User: The target is the ribosome-associated protein YbcJ from Mycoplasmatota.

Target sequence: MNIEITGEDIKIGQLLKKLGHISTGGRASIFLENHVVKINGSRITTRSTKVKIGDIVWIDEQLIKIISKKE

Starting nanobody, numbered sequentially: QVQLQESGGGLVQAGGSLRLSCAVSGIAIRDAVLYWYRQAPGKQRELVAIIIPSGDSAYADSAKGRFTISRDNTKNTVYLQMDNLKPEDTAVYYCNAERDGVSYWGQGTQVTVSS

This is the structural model for those sequences.
Amino acid sequence: MNIEITGEDIKIGQLLKKLGHISTGGRASIFLENHVVKINGSRITTRSTKVKIGDIVWIDEQLIKIISKKE
Amino acid sequence: QVQLQESGGGLVQAGGSLRLSCAVSGIAIRDAVLYWYRQAPGKQRELVAIIIPSGDSAYADSAKGRFTISRDNTKNTVYLQMDNLKPEDTAVYYCNAERDGVSYWGQGTQVTVSS
């Protein structure tokens, strides 16, 4: 699944909210503690971690590729 | 005990193809997350491809359209088909399996692409 962003990056907490995994940013840390989330194969647990264009994100059973809206 | 053994590396001319294999013992790969990484001299190890238990796969931009990750659950083996190889693909390629929060690594296989 491809996810388009308008800037160079997005914080993982904002991505989780955009994808509907959490309803508020305050729940991002709890989600990251209870679910395996990886960026380019490395597990992350900090809601402010940046995800960049071209990154591969794995959230539980979903693979996500971050792409630019600008093409 | 879990073991991963890569094979299929070697020397190939630019434009050529190689198929890497990673034979896995000790765990069933059907339930594992499977990765191919590579590391060129003087560079950090980078993710090349991933396949997850559902069969969904993803690729780094450098590999997209040229490399294909696949698996055979009956042979307990994961593959990387590499086509249209370029000198910049020269690296040690590593197979990595992750299951139940535990990560297992192979020893790597050298791929060298000459111009």

Expert: All structures and outcomes here are computed predictions, untested by experiment.

User: Round 1 is V33E in the binder's CDR1, where valine rests against target W58. Is it an improvement over the starting design?

Expert: No, predicted binding is on par, so V33 stays. Glutamate keeps that contact and adds a salt bridge to target K38, perhaps offset by the cost of partly burying a charge.

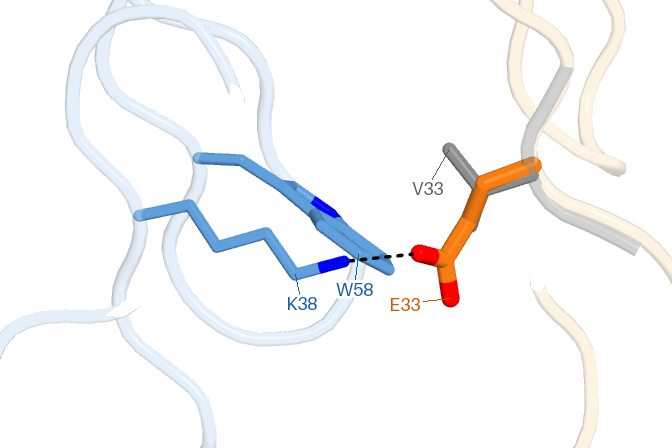
V33E beside target K38 and W58, with the old side chain gray, the new orange and target residues blue. Only one of the repeated predictions is pictured each time, with dashes for its possible hydrogen bonds; a bond that most other predictions lack is treated as absent in the text.

User: In CDR2, A58 touches target I56. Evaluate A58E: better binder, worse or equivalent?

Expert: A better predicted binder, and the new running best. Glutamate lies against target I56, L63 and K65, so its reach probably helps. Meanwhile, binder I52 loses contact with target W58, and binder K64 approaches the like-charged target K65.

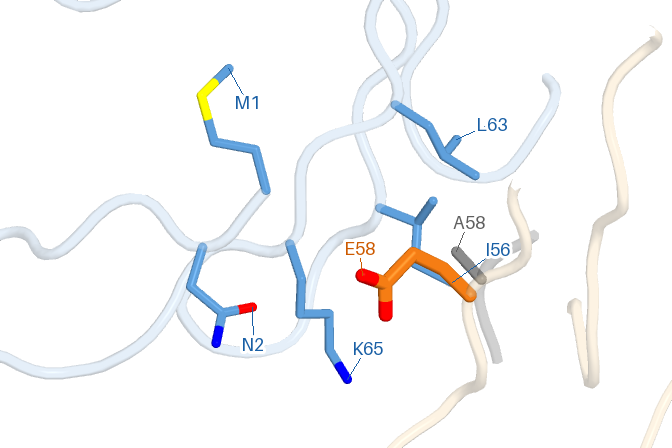
A58E with target I56, L63 and K65.

User: Binder Y35 hydrogen-bonds to target K38, I52 contacts target L63, S57 grazes it, and E58 has those new contacts. Do Y35G, I52V, S57F and E58R together leave affinity intact?

Expert: No, predicted affinity drops sharply, and no reliable binding pose emerges. Reversing the charge near target K65 may contribute, but no single edit can be blamed.

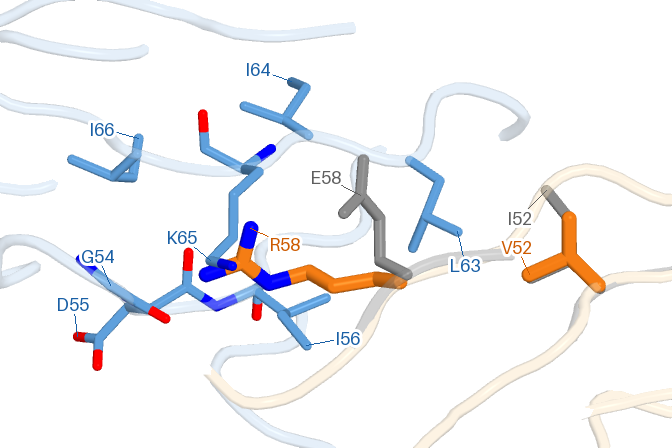
E58R and I52V overlaid on the earlier pose, with target I56, L63 and K65.

User: Would you expect E58Y alone, replacing the glutamate against target I56, L63 and K65, to destabilise the complex?

Expert: Yes, it is likely greatly destabilised. The binder cannot be confidently placed, perhaps because the ring is too bulky here.

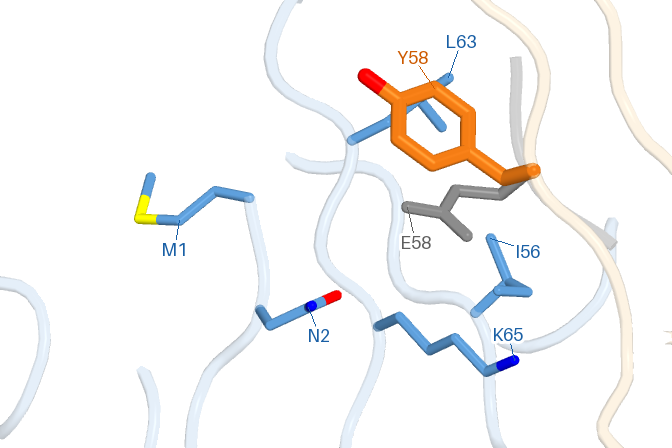
E58Y with target I56, L63 and K65.

User: Binder V33, Y35 and I50 contact target W58, K38 and L63 respectively, and Y59 makes a backbone hydrogen bond to target K65. Is combining V33L, Y35N, I50L and Y59F an improvement over the running best?

Expert: No, it's predicted to be a large step backward. With several edits and no dependable pose, the cause is unclear.

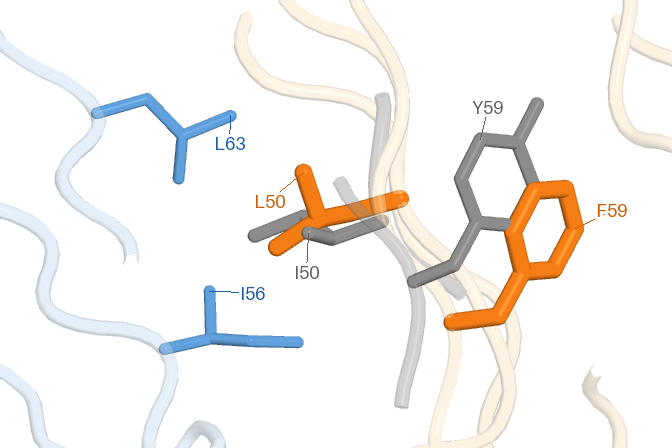
I50L and Y59F with target I56 and L63.

User: Evaluate V33A, shortening the valine against target W58: better, worse or equivalent?

Expert: A far better predicted binder, so V33A joins A58E in the running best. Alanine still touches target W58, and binder I52 regains its contact there. A smaller side chain may let the loops settle around the tryptophan.

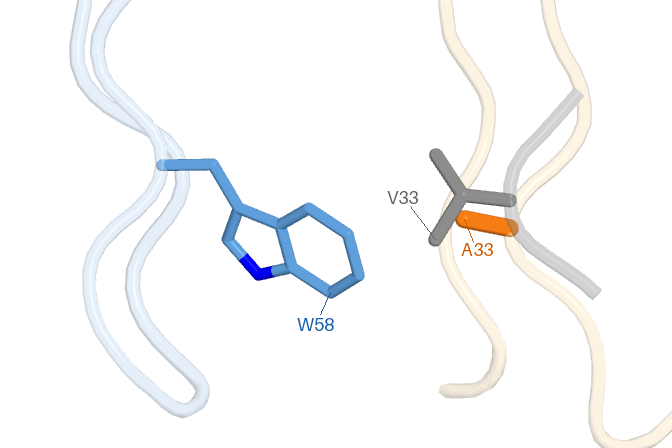
V33A with target W58.

User: I52 now sits against target W58 and L63. Does I52F leave affinity intact?

Expert: No, modelled affinity falls steeply, with no trustworthy pose. The rigid ring probably cannot fit where isoleucine does.

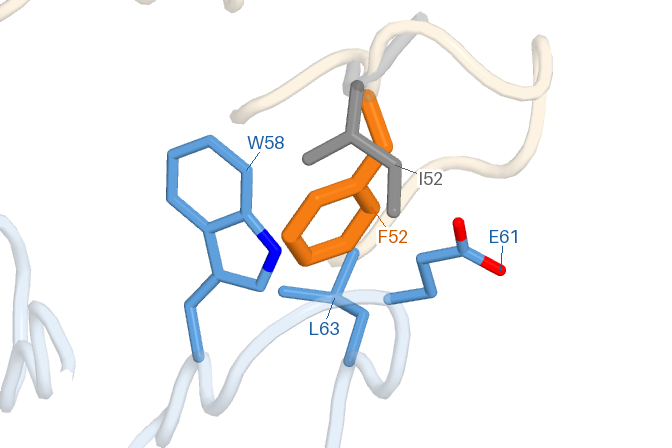
I52F overlaid on the earlier pose, with target W58, E61 and L63.

User: D31 in CDR1 has no lasting target contact. Would you expect D31Y to destabilise the complex?

Expert: No, stability likely stays about the same, presumably because tyrosine finds no steady partner either. The edit is not kept.

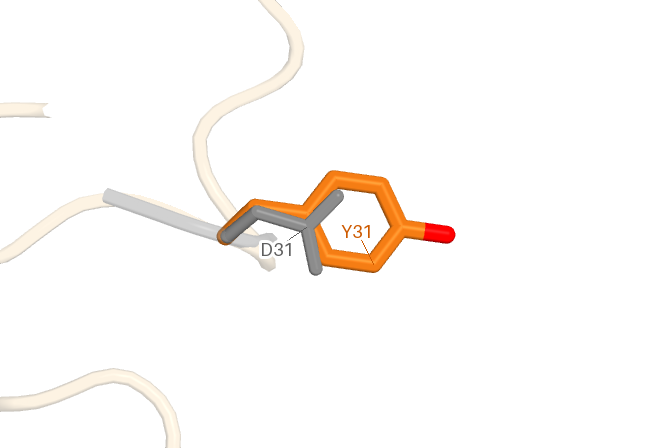
D31Y, with no target residue near enough to draw.

User: S57 in CDR2 only brushes target L63. Is S57Y an improvement?

Expert: No, it's computed to be on par, so the running best stands. Tyrosine also just skims that leucine, suggesting a tolerant position at the rim.

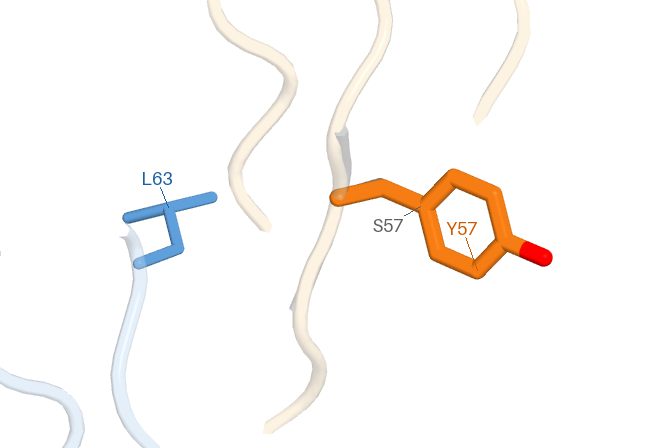
S57Y with target L63.

User: Y35 in CDR1 hydrogen-bonds to target K38. Evaluate Y35I: better, worse or equivalent?

Expert: A worse predicted binder. Isoleucine makes no steady target contact, and the lost bond may outweigh a new contact between binder I52 and target E61.

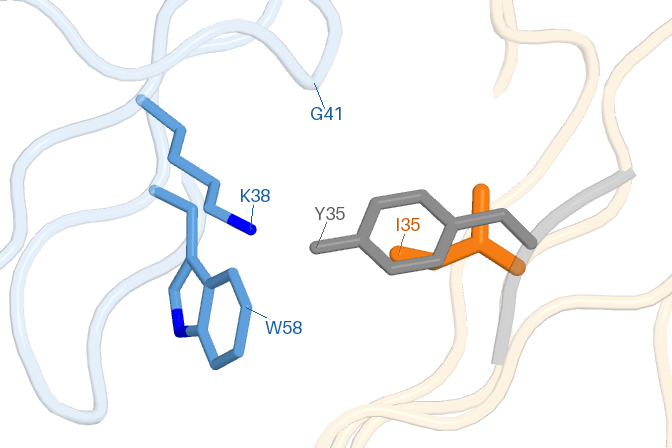
Y35I with target K38, G41 and W58.

User: Y59 in CDR2 has a backbone hydrogen bond to target K65. Does Y59L leave affinity intact?

Expert: Yes, predicted affinity is intact, though the edit is not carried forward. The bond persists, probably because a backbone interaction needs no particular side chain.

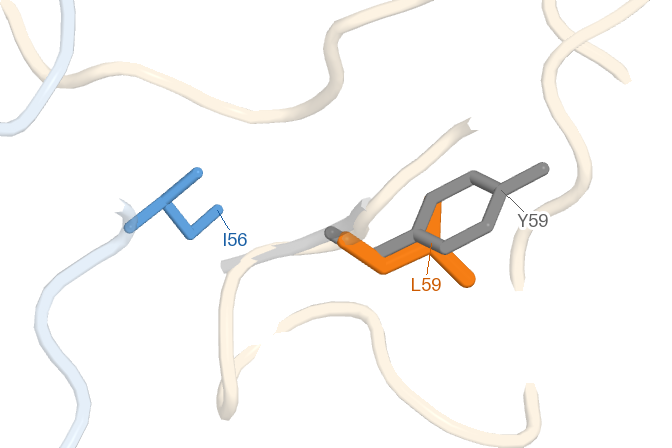
Y59L with target I56.

User: Would you expect Y35H, replacing the tyrosine bonded to target K38, to destabilise the complex?

Expert: Yes, it is likely destabilised. Histidine loses the bond and only grazes target W58. Binder Y37 gains a hydrogen bond to the backbone of target G41, and binder E98 meets target W58, but these apparently fail to compensate.

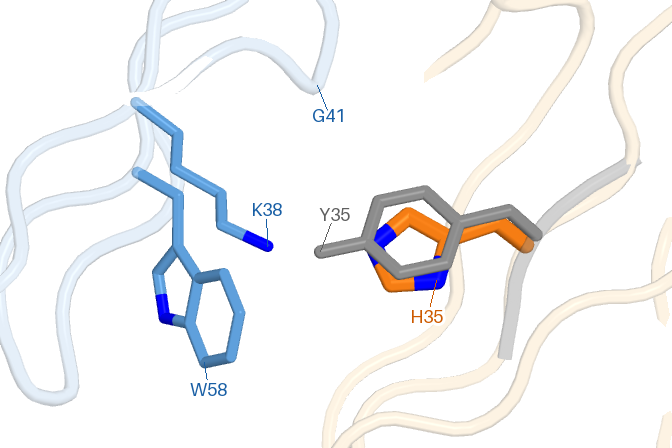
Y35H with target K38, G41 and W58.

User: P53 in CDR2 lightly contacts target W58. Is P53F an improvement?

Expert: No, it's a predicted step backward. Phenylalanine makes fuller contact with the tryptophan, so contacts don't explain the loss. Proline may help hold the loop's shape.

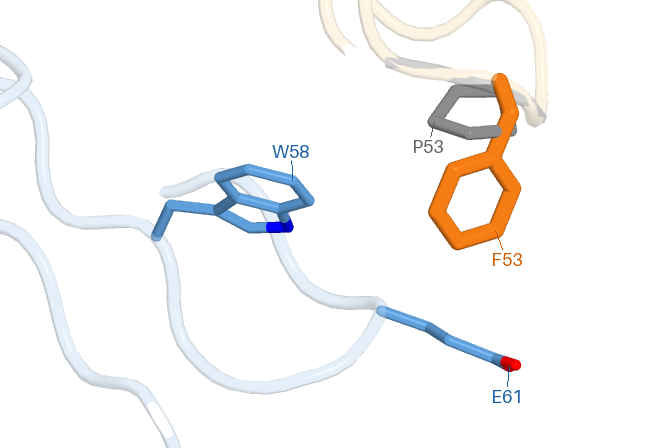
P53F with target W58 and E61.

User: Round 14 combines Y35A, D56F, S57G and Y59F. The two tyrosines bond to target K38 and K65, while binder D56 and S57 skim target L63. Better, worse or equivalent?

Expert: A far worse predicted binder. A35 has no steady contact, while F56, G57 and F59 touch what their predecessors did. The lost bond to target K38 or a glycine-loosened loop could matter, but neither is isolated.

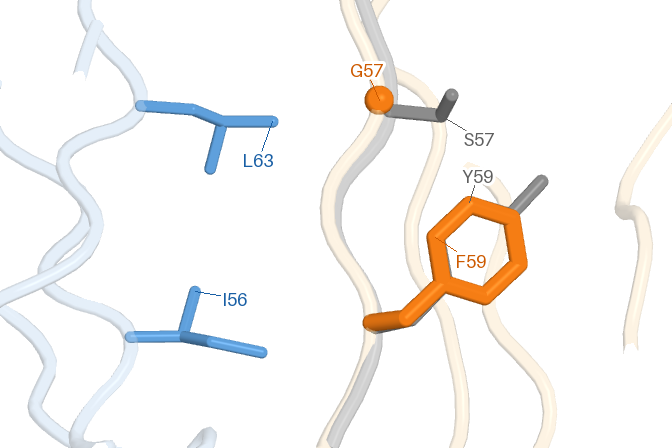
Y59F and S57G with target I56 and L63.

User: Does I52P, replacing the isoleucine against target W58 and L63, leave affinity intact?

Expert: No, expected affinity drops greatly. Proline keeps both contacts and binder I50 reaches target W58, but binder Y35 loses its bond to target K38. Proline may distort CDR2 and shift the fit.

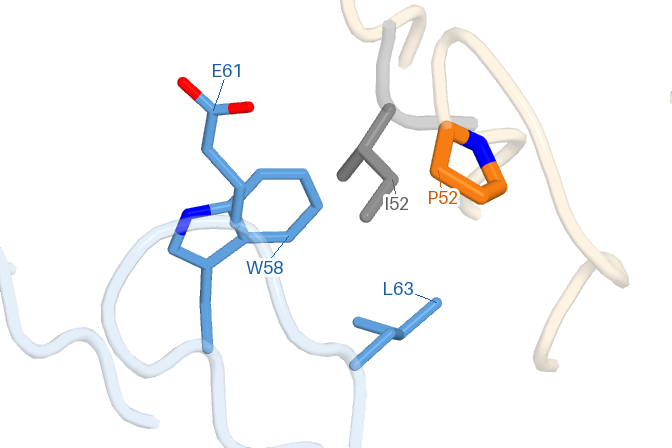
I52P with target W58, E61 and L63.

User: In the running best, E58 lies against target I56 and L63. Would you expect E58V to destabilise the complex?

Expert: Yes, likely severely, and no convincing pose remains. Despite the hydrophobic neighbours, a side chain that branches close to the backbone may fit poorly.

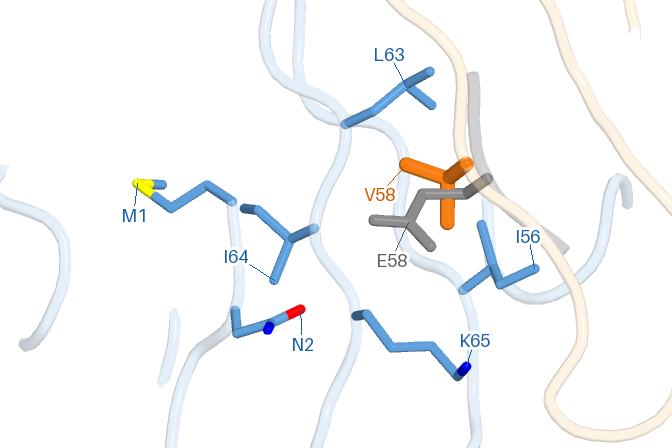
E58V with target I56, L63 and K65.

User: E98 in CDR3 forms a salt bridge with target K38. Is E98Y an improvement?

Expert: No, the prediction is a major step backward, with the binder's placement uncertain. Neutral tyrosine cannot form the salt bridge, which probably anchors this loop.

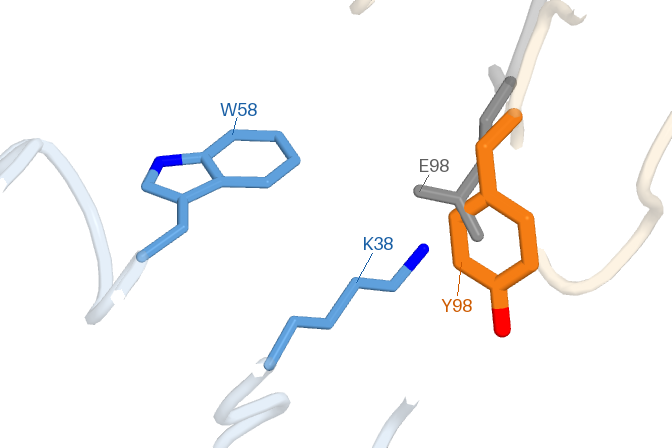
E98Y overlaid on the earlier pose, with target K38 and W58.

User: Evaluate E58S, replacing the glutamate on target I56 and L63: better, worse or equivalent?

Expert: A worse predicted binder. Serine touches both residues too, so contacts alone don't explain it. Glutamate's length, or its charge near target K65, may be what is missing.

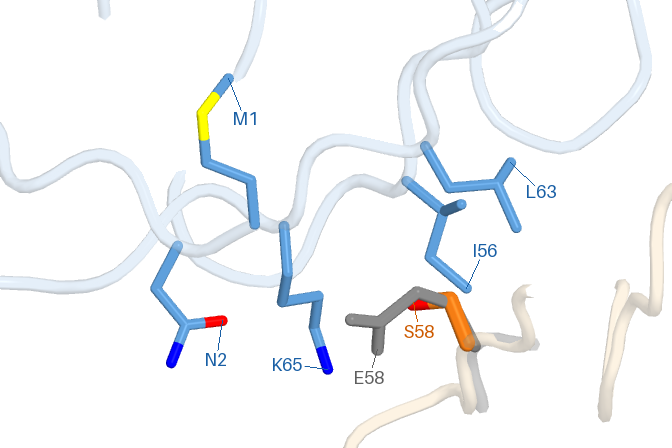
E58S with target I56, L63 and K65.

User: Binder D31 has no steady partner, Y35 bonds to target K38, S57 grazes target L63, and Y59 bonds to target K65. Do D31Y, Y35Q, S57Y and Y59F together leave affinity intact?

Expert: Predicted affinity actually increases, making this the running best. Q35 gives up the bond and brushes target G41 and W58, while contacts at the other edited positions are unchanged. Binder I50 and E98 now also lean on target W58, which may explain the gain. D31Y and S57Y are each neutral alone, but no single edit can take the credit.

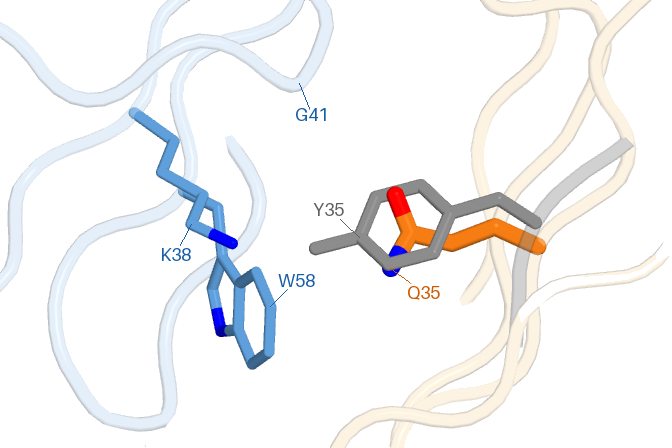
Y35Q with target K38, G41 and W58.

User: Which design is best overall?

Expert: The one carrying D31Y, V33A, Y35Q, S57Y, A58E and Y59F. It has a confidently modelled interface and is predicted to bind far better than the start.

Final sequence: QVQLQESGGGLVQAGGSLRLSCAVSGIAIRYAALQWYRQAPGKQRELVAIIIPSGDYEFADSAKGRFTISRDNTKNTVYLQMDNLKPEDTAVYYCNAERDGVSYWGQGTQVTVSS

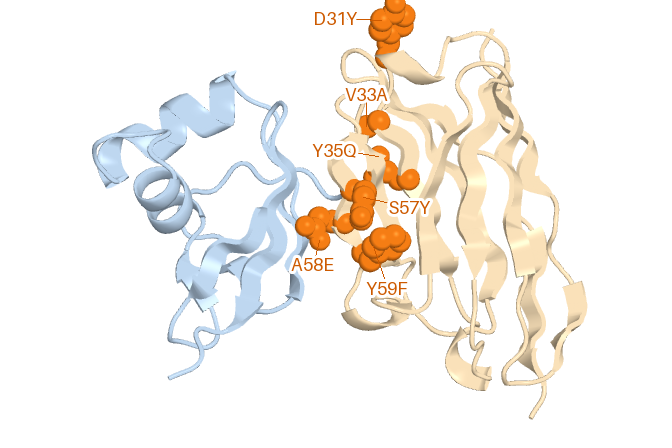
The final complex, target pale blue and binder pale orange, with side chains that differ from the start as orange spheres.

User: What does this target want from a binder?

Expert: The predictions favor a snug fit over the hydrophobic strand residues I56, W58 and L63 of the target. On the binder, that means a small alanine at 33, isoleucine at 52, and a long, acidic glutamate at 58. Binder L47 and I50 also cover this patch, though neither is edited alone.

Beside the patch, they favor acidic partners for the target's lysines: binder E98 for K38 and, judging only from contacts, binder D61 for K65. Binder position 59 bonds through its backbone and accepts leucine or phenylalanine, while 31 and 57 tolerate tyrosine. At 35, tyrosine beats isoleucine and histidine, and glutamine is supported only in combination.

They disfavor phenylalanine or proline at binder position 52, phenylalanine at 53, tyrosine, valine or serine at 58, and trading the charge at 98 for tyrosine.